# Substitutions in a helical minibinder against a probable cytosine deaminase

The binder covers a surface of the probable cytosine deaminase from Schizosaccharomyces pombe where largely nonpolar strand residues lie beside helices rich in charged side chains. It meets this surface with its first two helices.

Target sequence: MSSTELSEKDLAYLREAIKVSQQARDEGQHPFGCIIVDENDNVIMSAGNRVPDGDVTQHAETRAVGLITKTRRDLEKCTLYTSTEPCAMCSGAIFWSGIRRMIFGLSNENLIKLTQKSGECPPLYINSRDILGAASHPIEVVGPYIEDEAIIPHKGFWDGGR

Starting binder sequence: NKLEIKIKQAVYMINRMQDYVEEMGYDYEQLVVAQQIFVEVSQKILDKINEEHPDPDEELTDEIYDEYFDLFKEAFNARAKELIQ

In silico complex, binder last:
């Protein structure tokens, strides 16, 4: 059972990232959410998807990284929690941020099952571990976890396919 | 549970405060300064919430959240007027 291996604190943060993804959906954005937490349990960033606002790069993780790295580069002890496994772009952003621990809910494989008919979320068949595992230093990738919760903001969202 | 309540408070407020900064429409160079102000002020607001509402079982009302958000706006705007303009 995937939830028994993740600490209670990490699970609580992951659940909040999922709530950020629901809030993004409620606001007309794609259902993706991300938070960044420092080593002292301070939430220092929270971001949802903003792709429908007209910038295809505005994934939750890339937004969060772009905003926080304007101010600080000492992120190696931070943890990034995200509702869905980062795509290749977001995985690259996480690498460049210096963050060394990332936790995700819904796997890319299970996202693709929901979205494969939608033109708004075309699949890119490479996983975050393939990208972050190529880093010159270790980056801990944790997930999937609580996929039965992480999937909820996506239900019914992608049904309008192209 | 009480851990989830404190995390919810922090995530909700950070989201709200970041949205406020982004709605200002800063250009790139301005946003660098604005995000520096955001990090400083937002953490002071979260610290103040934790100090004044330390009970992990207390769910804050919308009115209380709005009061802290107003404090954020006041502090952010004062620093932004000083440093961005």
């Amino acid at each position: 059972m995937s939830s028994t291996e993740l600490s209670e604190k990490d699970l609580a943060y992951l659940r909040e990232a999922i709530k950020v993804s629901q809030q993004a959906r409620d606001e007309g954005q794609h259902p993706f959410g991300c938070i960044i937490v420092d080593e002292n349990d301070n939430v220092i960033m929270s971001a949802g998807n903003r792709v429908p606002d007209g910038d295809v790069t505005q994934h939750a993780e890339t937004r969060a990284v772009g905003l926080i790295t304007k101010t600080r580069r000492d992120l190696e002890k931070c943890t990034l929690y995200t509702s869905t496994e980062p795509c290749a772009m977001c995985s690259g952003a996480i690498f460049w941020s210096g963050i060394r621990r990332m936790i995700f809910g819904l796997s890319n494989e299970n996202l693709i099952k929901l979205t494969q008919k939608s033109g708004e979320c075309p699949p890119l068949y490479i996983n975050s571990r393939d990208i972050l595992g190529a880093a010159s230093h270790p980056i801990e990738v944790v997930g999937p976890y609580i996929e039965d919760e992480a999937i909820i903001p996506h239900k019914g969202f992608w049904d309008g396919g192209r | 549970n009480k851990l989830e309540i404190k995390i919810k408070q922090a995530v909700y407020m950070i989201n709200r405060m970041q949205d406020y900064v982004e709605e200002m429409g800063y250009d790139y160079e301005q946003l660098v300064v604005a995000q520096q102000i955001f990090v400083e002020v937002s953490q002071k607001i979260l610290d103040k919430i934790n100090e004044e509402h330390p009970d992990p079982d207390e769910e804050l009302t919308d009115e209380i959240y709005d009061e802290y958000f107003d404090l954020f706006k006041e502090a952010f705007n004062a620093r932004a007027k000083e440093l961005i303009q």

All structures are computed, and every outcome is a prediction drawn from them rather than a measurement. Each mutant is made from, and compared with, the incumbent, the best binder so far.

## Along the two contact helices

Mutant 1 combines Leu31→Glu, Gln35→Tyr and Leu71→Glu, and ranks lower than the starting design. In the incumbent, Leu31 and Gln35 of helix 2 rest against target Lys70, with Gln35 also reaching target Leu67. Binder Leu71, in helix 3, has no steady contact. The mutant cannot be placed reliably on the target, so the cause is unresolved.

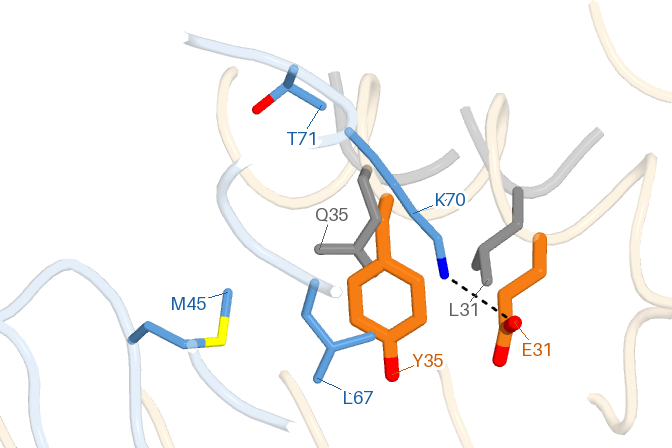
Gln35→Tyr and Leu31→Glu with target Leu67, Lys70 and Thr71; old side chains are gray, new ones orange and target residues blue. These views use one predicted model apiece and draw its polar contacts as dashes; the text counts only contacts that most of the models share.

Mutant 2, with Lys8→Ser, Tyr20→Ile and Glu22→Tyr in helix 1, is a poorer predicted binder. Beforehand, Lys8 touches target Glu16, Tyr20 has no steady partner, and Glu22 forms a salt bridge with target Arg63. Removing two complementary charges may be costly, but the new arrangement is too uncertain to tell.

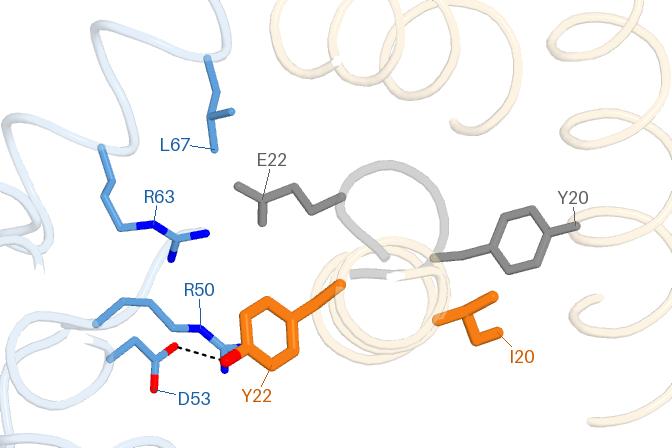
Glu22→Tyr and Tyr20→Ile with target Arg50, Asp53, Arg63 and Leu67.

Mutant 3 carries Glu4→Asp and Lys8→Arg, and ranks about level with the incumbent. The shorter Asp4 loses a salt bridge to target Arg15, while Arg8 stays against target Glu16 and nears the like charge of target Lys19. That bridge appears dispensable here.

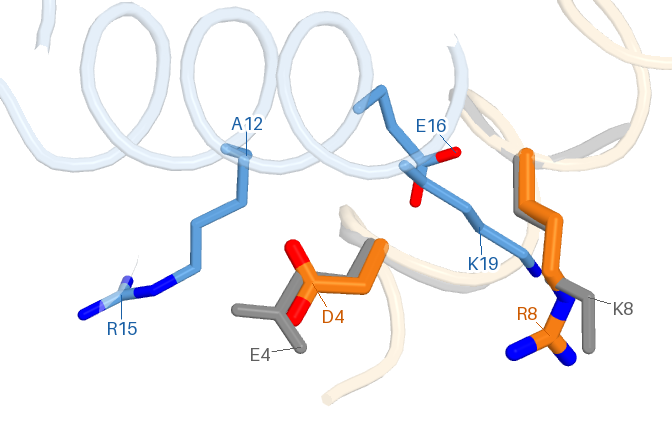
Glu4→Asp and Lys8→Arg with target Ala12, Arg15, Glu16 and Lys19.

In mutant 4, Tyr28→Phe and Leu31→Asp leave predicted binding essentially unchanged. The ring at binder position 28 shifts from target Lys70 to Leu67, and Asp31 gives up the leucine's contact with that lysine. Helix 1 both gains and loses contacts, so the changes may offset one another.

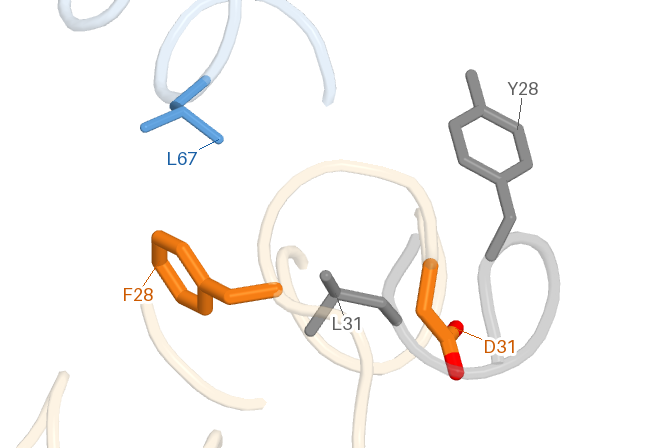
Tyr28→Phe and Leu31→Asp with target Leu67, the old binder superimposed on the new pose.

Mutant 5 pairs Gln36→Glu with Lys73→Leu and ranks about the same. Either side chain at binder position 36 lies against target Thr71, and position 73 in helix 3 stays off the interface. Losses elsewhere, including the bridge to target Arg15, have little apparent effect. The starting design remains the incumbent.

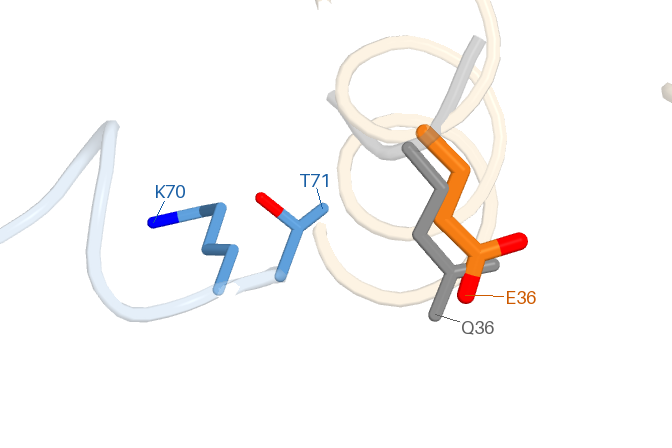
Gln36→Glu with target Lys70 and Thr71.

## The middle of helix 2 and the start of helix 1

Mutant 6, with Lys8→Arg and Val39→Glu, is predicted to bind more tightly and becomes the incumbent. Where Val39 only touches target Thr71, Glu39 hydrogen-bonds to it and forms a salt bridge with target Arg72. Binder Arg8 repeats its contacts from the neutral mutant 3, which suggests, without isolating it, that the longer, acidic side chain at position 39 supplies the gain.

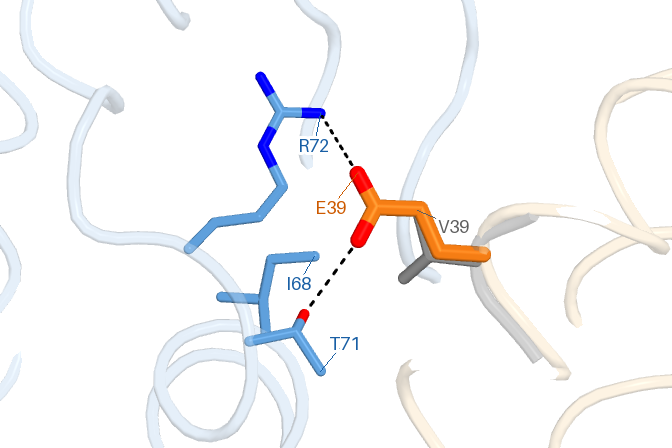
Val39→Glu with target Ile68, Thr71 and Arg72.

Mutant 7 introduces Phe38→Met, His53→Tyr and Leu71→Lys, with no clear change in rank, and is not kept. Binder Phe38 only grazes target Ile44 and Met45, and Met38 has no steady contact. The other sites, in a loop and helix 3, remain outside the interface.

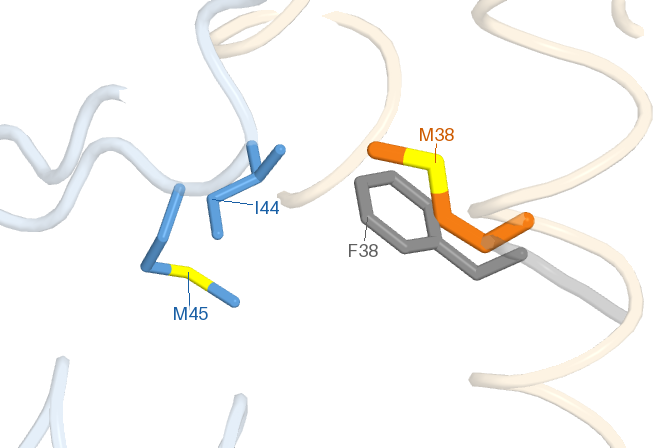
Phe38→Met with target Ile44 and Met45.

Mutant 8 combines Leu3→Asp, Gln36→Lys and Asp57→Glu, and is a better predicted binder, so all three are carried forward. Asp3 trades the leucine's packing against target Lys9 and Ala12 for a salt bridge with that lysine. Lys36 retains only a glancing contact with target Thr71, and binder loop position 57 has no steady contact in either form. The new charge pair is a plausible, unproven explanation.

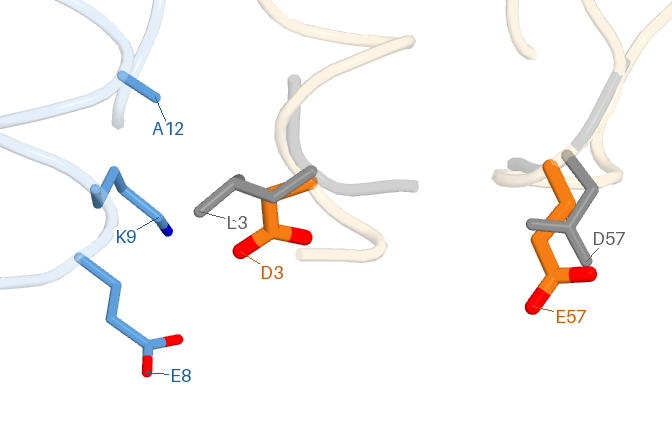
Leu3→Asp and Asp57→Glu with target Glu8, Lys9 and Ala12.

## Over the target strand and its neighboring helices

Mutant 9, carrying Gln18→Thr, Gln35→His and Phe38→Asn, ranks far lower. Both of the incumbent's glutamines lie against target Leu67, and Gln18 also meets target Met45, which Phe38 brushes. The replacements may fit this nonpolar patch poorly, but no dependable model of the complex confirms it.

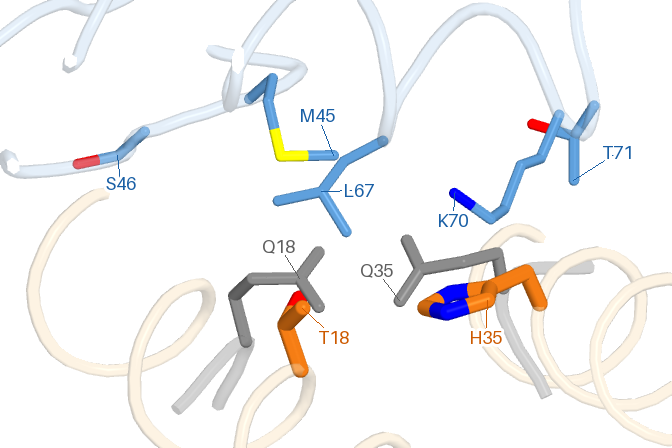
Gln35→His and Gln18→Thr with target Met45, Leu67 and Lys70.

In mutant 10, Asn15→Glu and Leu46→Asp are predicted to impair binding severely. Asn15 hydrogen-bonds to target Gln23 and touches target Ser46, whereas Glu15 loses both contacts and sits near the negative charge of target Glu27. Binder position 46 moves its faint contact from target Val43 to Asn42, and binder Ile14 loses target Val43 and Met45. Repulsion and loosened packing could both contribute.

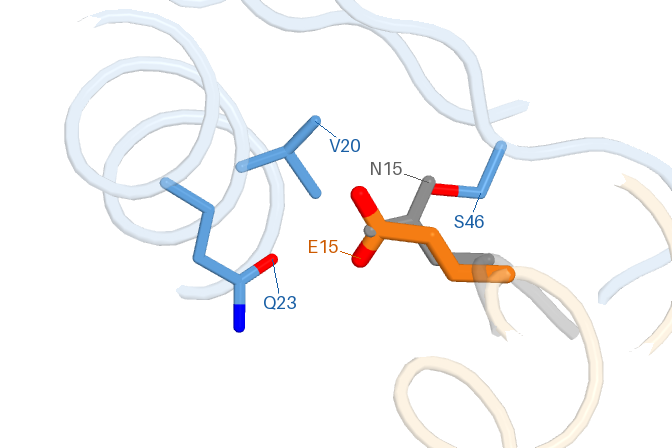
Asn15→Glu with target Val20, Gln23 and Ser46.

Mutant 11, with Ile14→Thr and Lys36→Val, is predicted to bind more weakly. Thr14 keeps the isoleucine's contacts with target Val43, Met45 and Ser46, and Val36 makes fuller contact with target Thr71. These local contacts do not explain the decline, although shifts elsewhere include loss of the bridge from Asp3 to target Lys9.

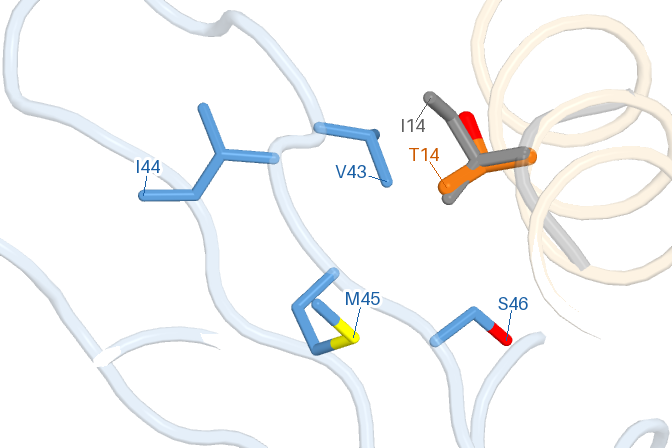
Ile14→Thr with target Val43, Ile44, Met45 and Ser46.

Mutant 12 brings together Asp19→Arg, Gln35→Met and Lys36→Ile, and is a far poorer predicted binder. In the incumbent, Asp19 pairs with target Arg50 despite lying near target Glu27, Gln35 touches target Leu67, and Lys36 skims target Thr71. Reversing the charge opposite an arginine could cause repulsion, but the mutant's placement is too doubtful to show this.

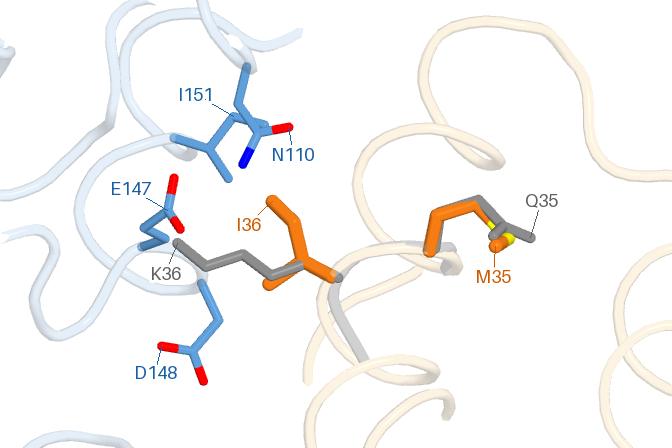
Lys36→Ile and Gln35→Met with target Asn110, Glu147, Asp148 and Ile151, the old binder superimposed on the new pose.

## The far end of helix 1

Mutant 13 carries Ile14→Thr, Glu22→Trp and Lys36→Gln, and ranks slightly higher, replacing mutant 8 as the incumbent. Glu22 had salt bridges to target Arg50 and Arg63; Trp22 instead spreads across target Arg50, Gln58, Arg63 and Leu67, while binder Glu23 picks up a bridge to target Arg50. A broad indole can lie against both arginine and leucine side chains, which may compensate for the lost charge. Thr14 keeps the strand contacts and the restored Gln36 rests on target Thr71, so the gain cannot be assigned to one substitution.

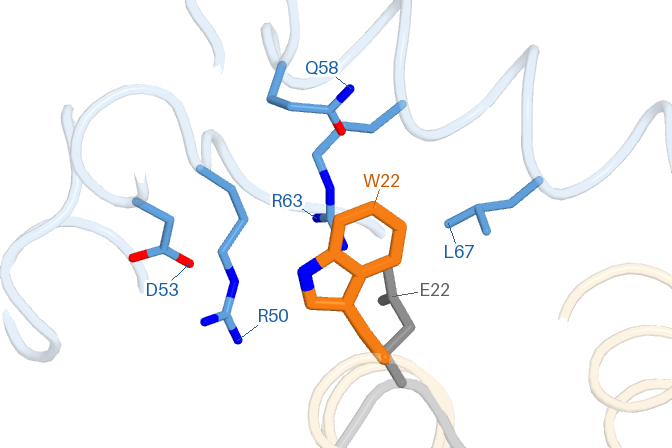
Glu22→Trp with target Arg50, Gln58, Arg63 and Leu67.

Mutant 14, with Ile7→Val, Trp22→Tyr and Glu23→Gln, is predicted to bind far more weakly. It shortens the side chain facing target Ala12 and Tyr13, shrinks the ring beside the target's arginines, and neutralizes a partner of target Arg50. Any of these could matter, and no trustworthy pose is available to separate them.

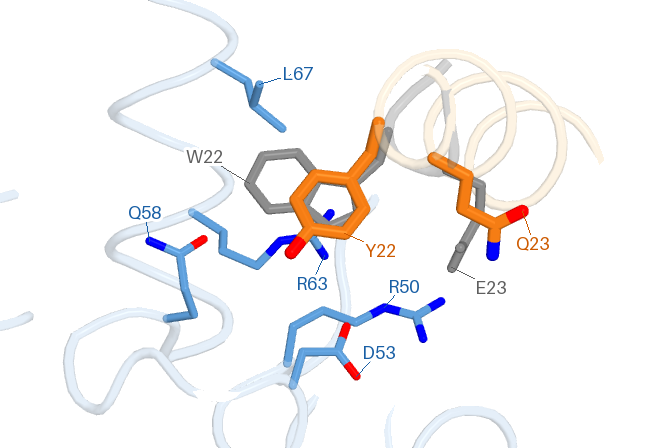
Trp22→Tyr and Glu23→Gln with target Arg50, Asp53, Gln58, Arg63 and Leu67.

Mutant 15 combines Thr14→Tyr, Trp22→Arg and Gln35→Asn, and ranks far lower. Tyr14 keeps the strand contacts and adds hydrogen bonds to the backbone of target Ile44 and Met45. Arg22 bonds to the backbone of target Ser46, but loses the tryptophan's packing and brings positive charge near target Arg63. The shorter Asn35 loses target Lys70 and scarcely reaches target Leu67. Repulsion and lost packing probably outweigh the added hydrogen bonds.

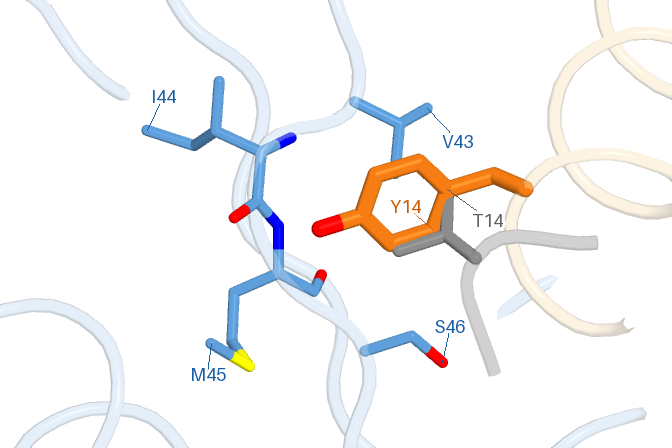
Thr14→Tyr with target Val43, Ile44, Met45 and Ser46.

## The whole interface

Mutant 13 is the best design overall. It ranks far higher than the start, with a moderately confident predicted interface, and carries Leu3→Asp, Lys8→Arg, Ile14→Thr, Glu22→Trp, Val39→Glu and Asp57→Glu.

Final binder sequence: NKDEIKIRQAVYMTNRMQDYVWEMGYDYEQLVVAQQIFEEVSQKILDKINEEHPDPEEELTDEIYDEYFDLFKEAFNARAKELIQ

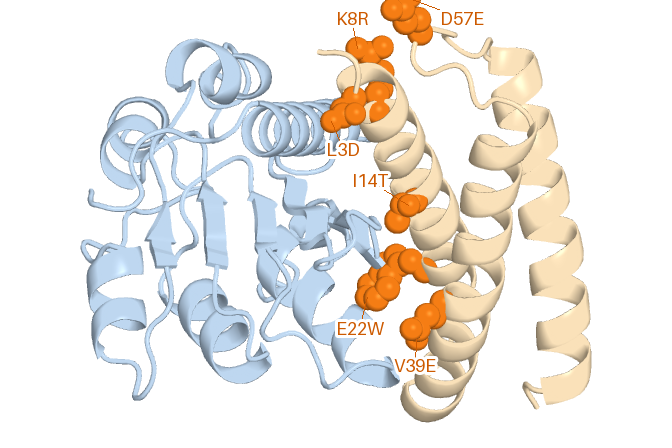
The final complex, with the target pale blue, the binder pale orange and side chains that differ from the start as orange spheres.

The predictions favor a binder with a nonpolar center: Ile7 against target Ala12 and Tyr13, and Ala10, Val11 and isoleucine or threonine at position 14 around target Val43. Beside it they favor neutral amides, with Asn15 at target Ser46 and Gln18 and Gln35 on target Leu67. Every mutant replacing one of these amides ranks lower, though always with other substitutions present.

Around that center, the favored design offers acidic side chains to arginines: Asp19 and Glu23 to target Arg50, and Glu39 to target Arg72. The bridge from Asp3 to target Lys9 is less certain, being absent from the final model. Binder position 22 accommodates tryptophan or glutamate, whereas tyrosine and arginine appear only in lower-ranked mutants. The predictions argue against positive charge facing target Arg50 and Arg63, an added acid near target Glu27, and giving up packing on target Leu67 and the adjacent strand.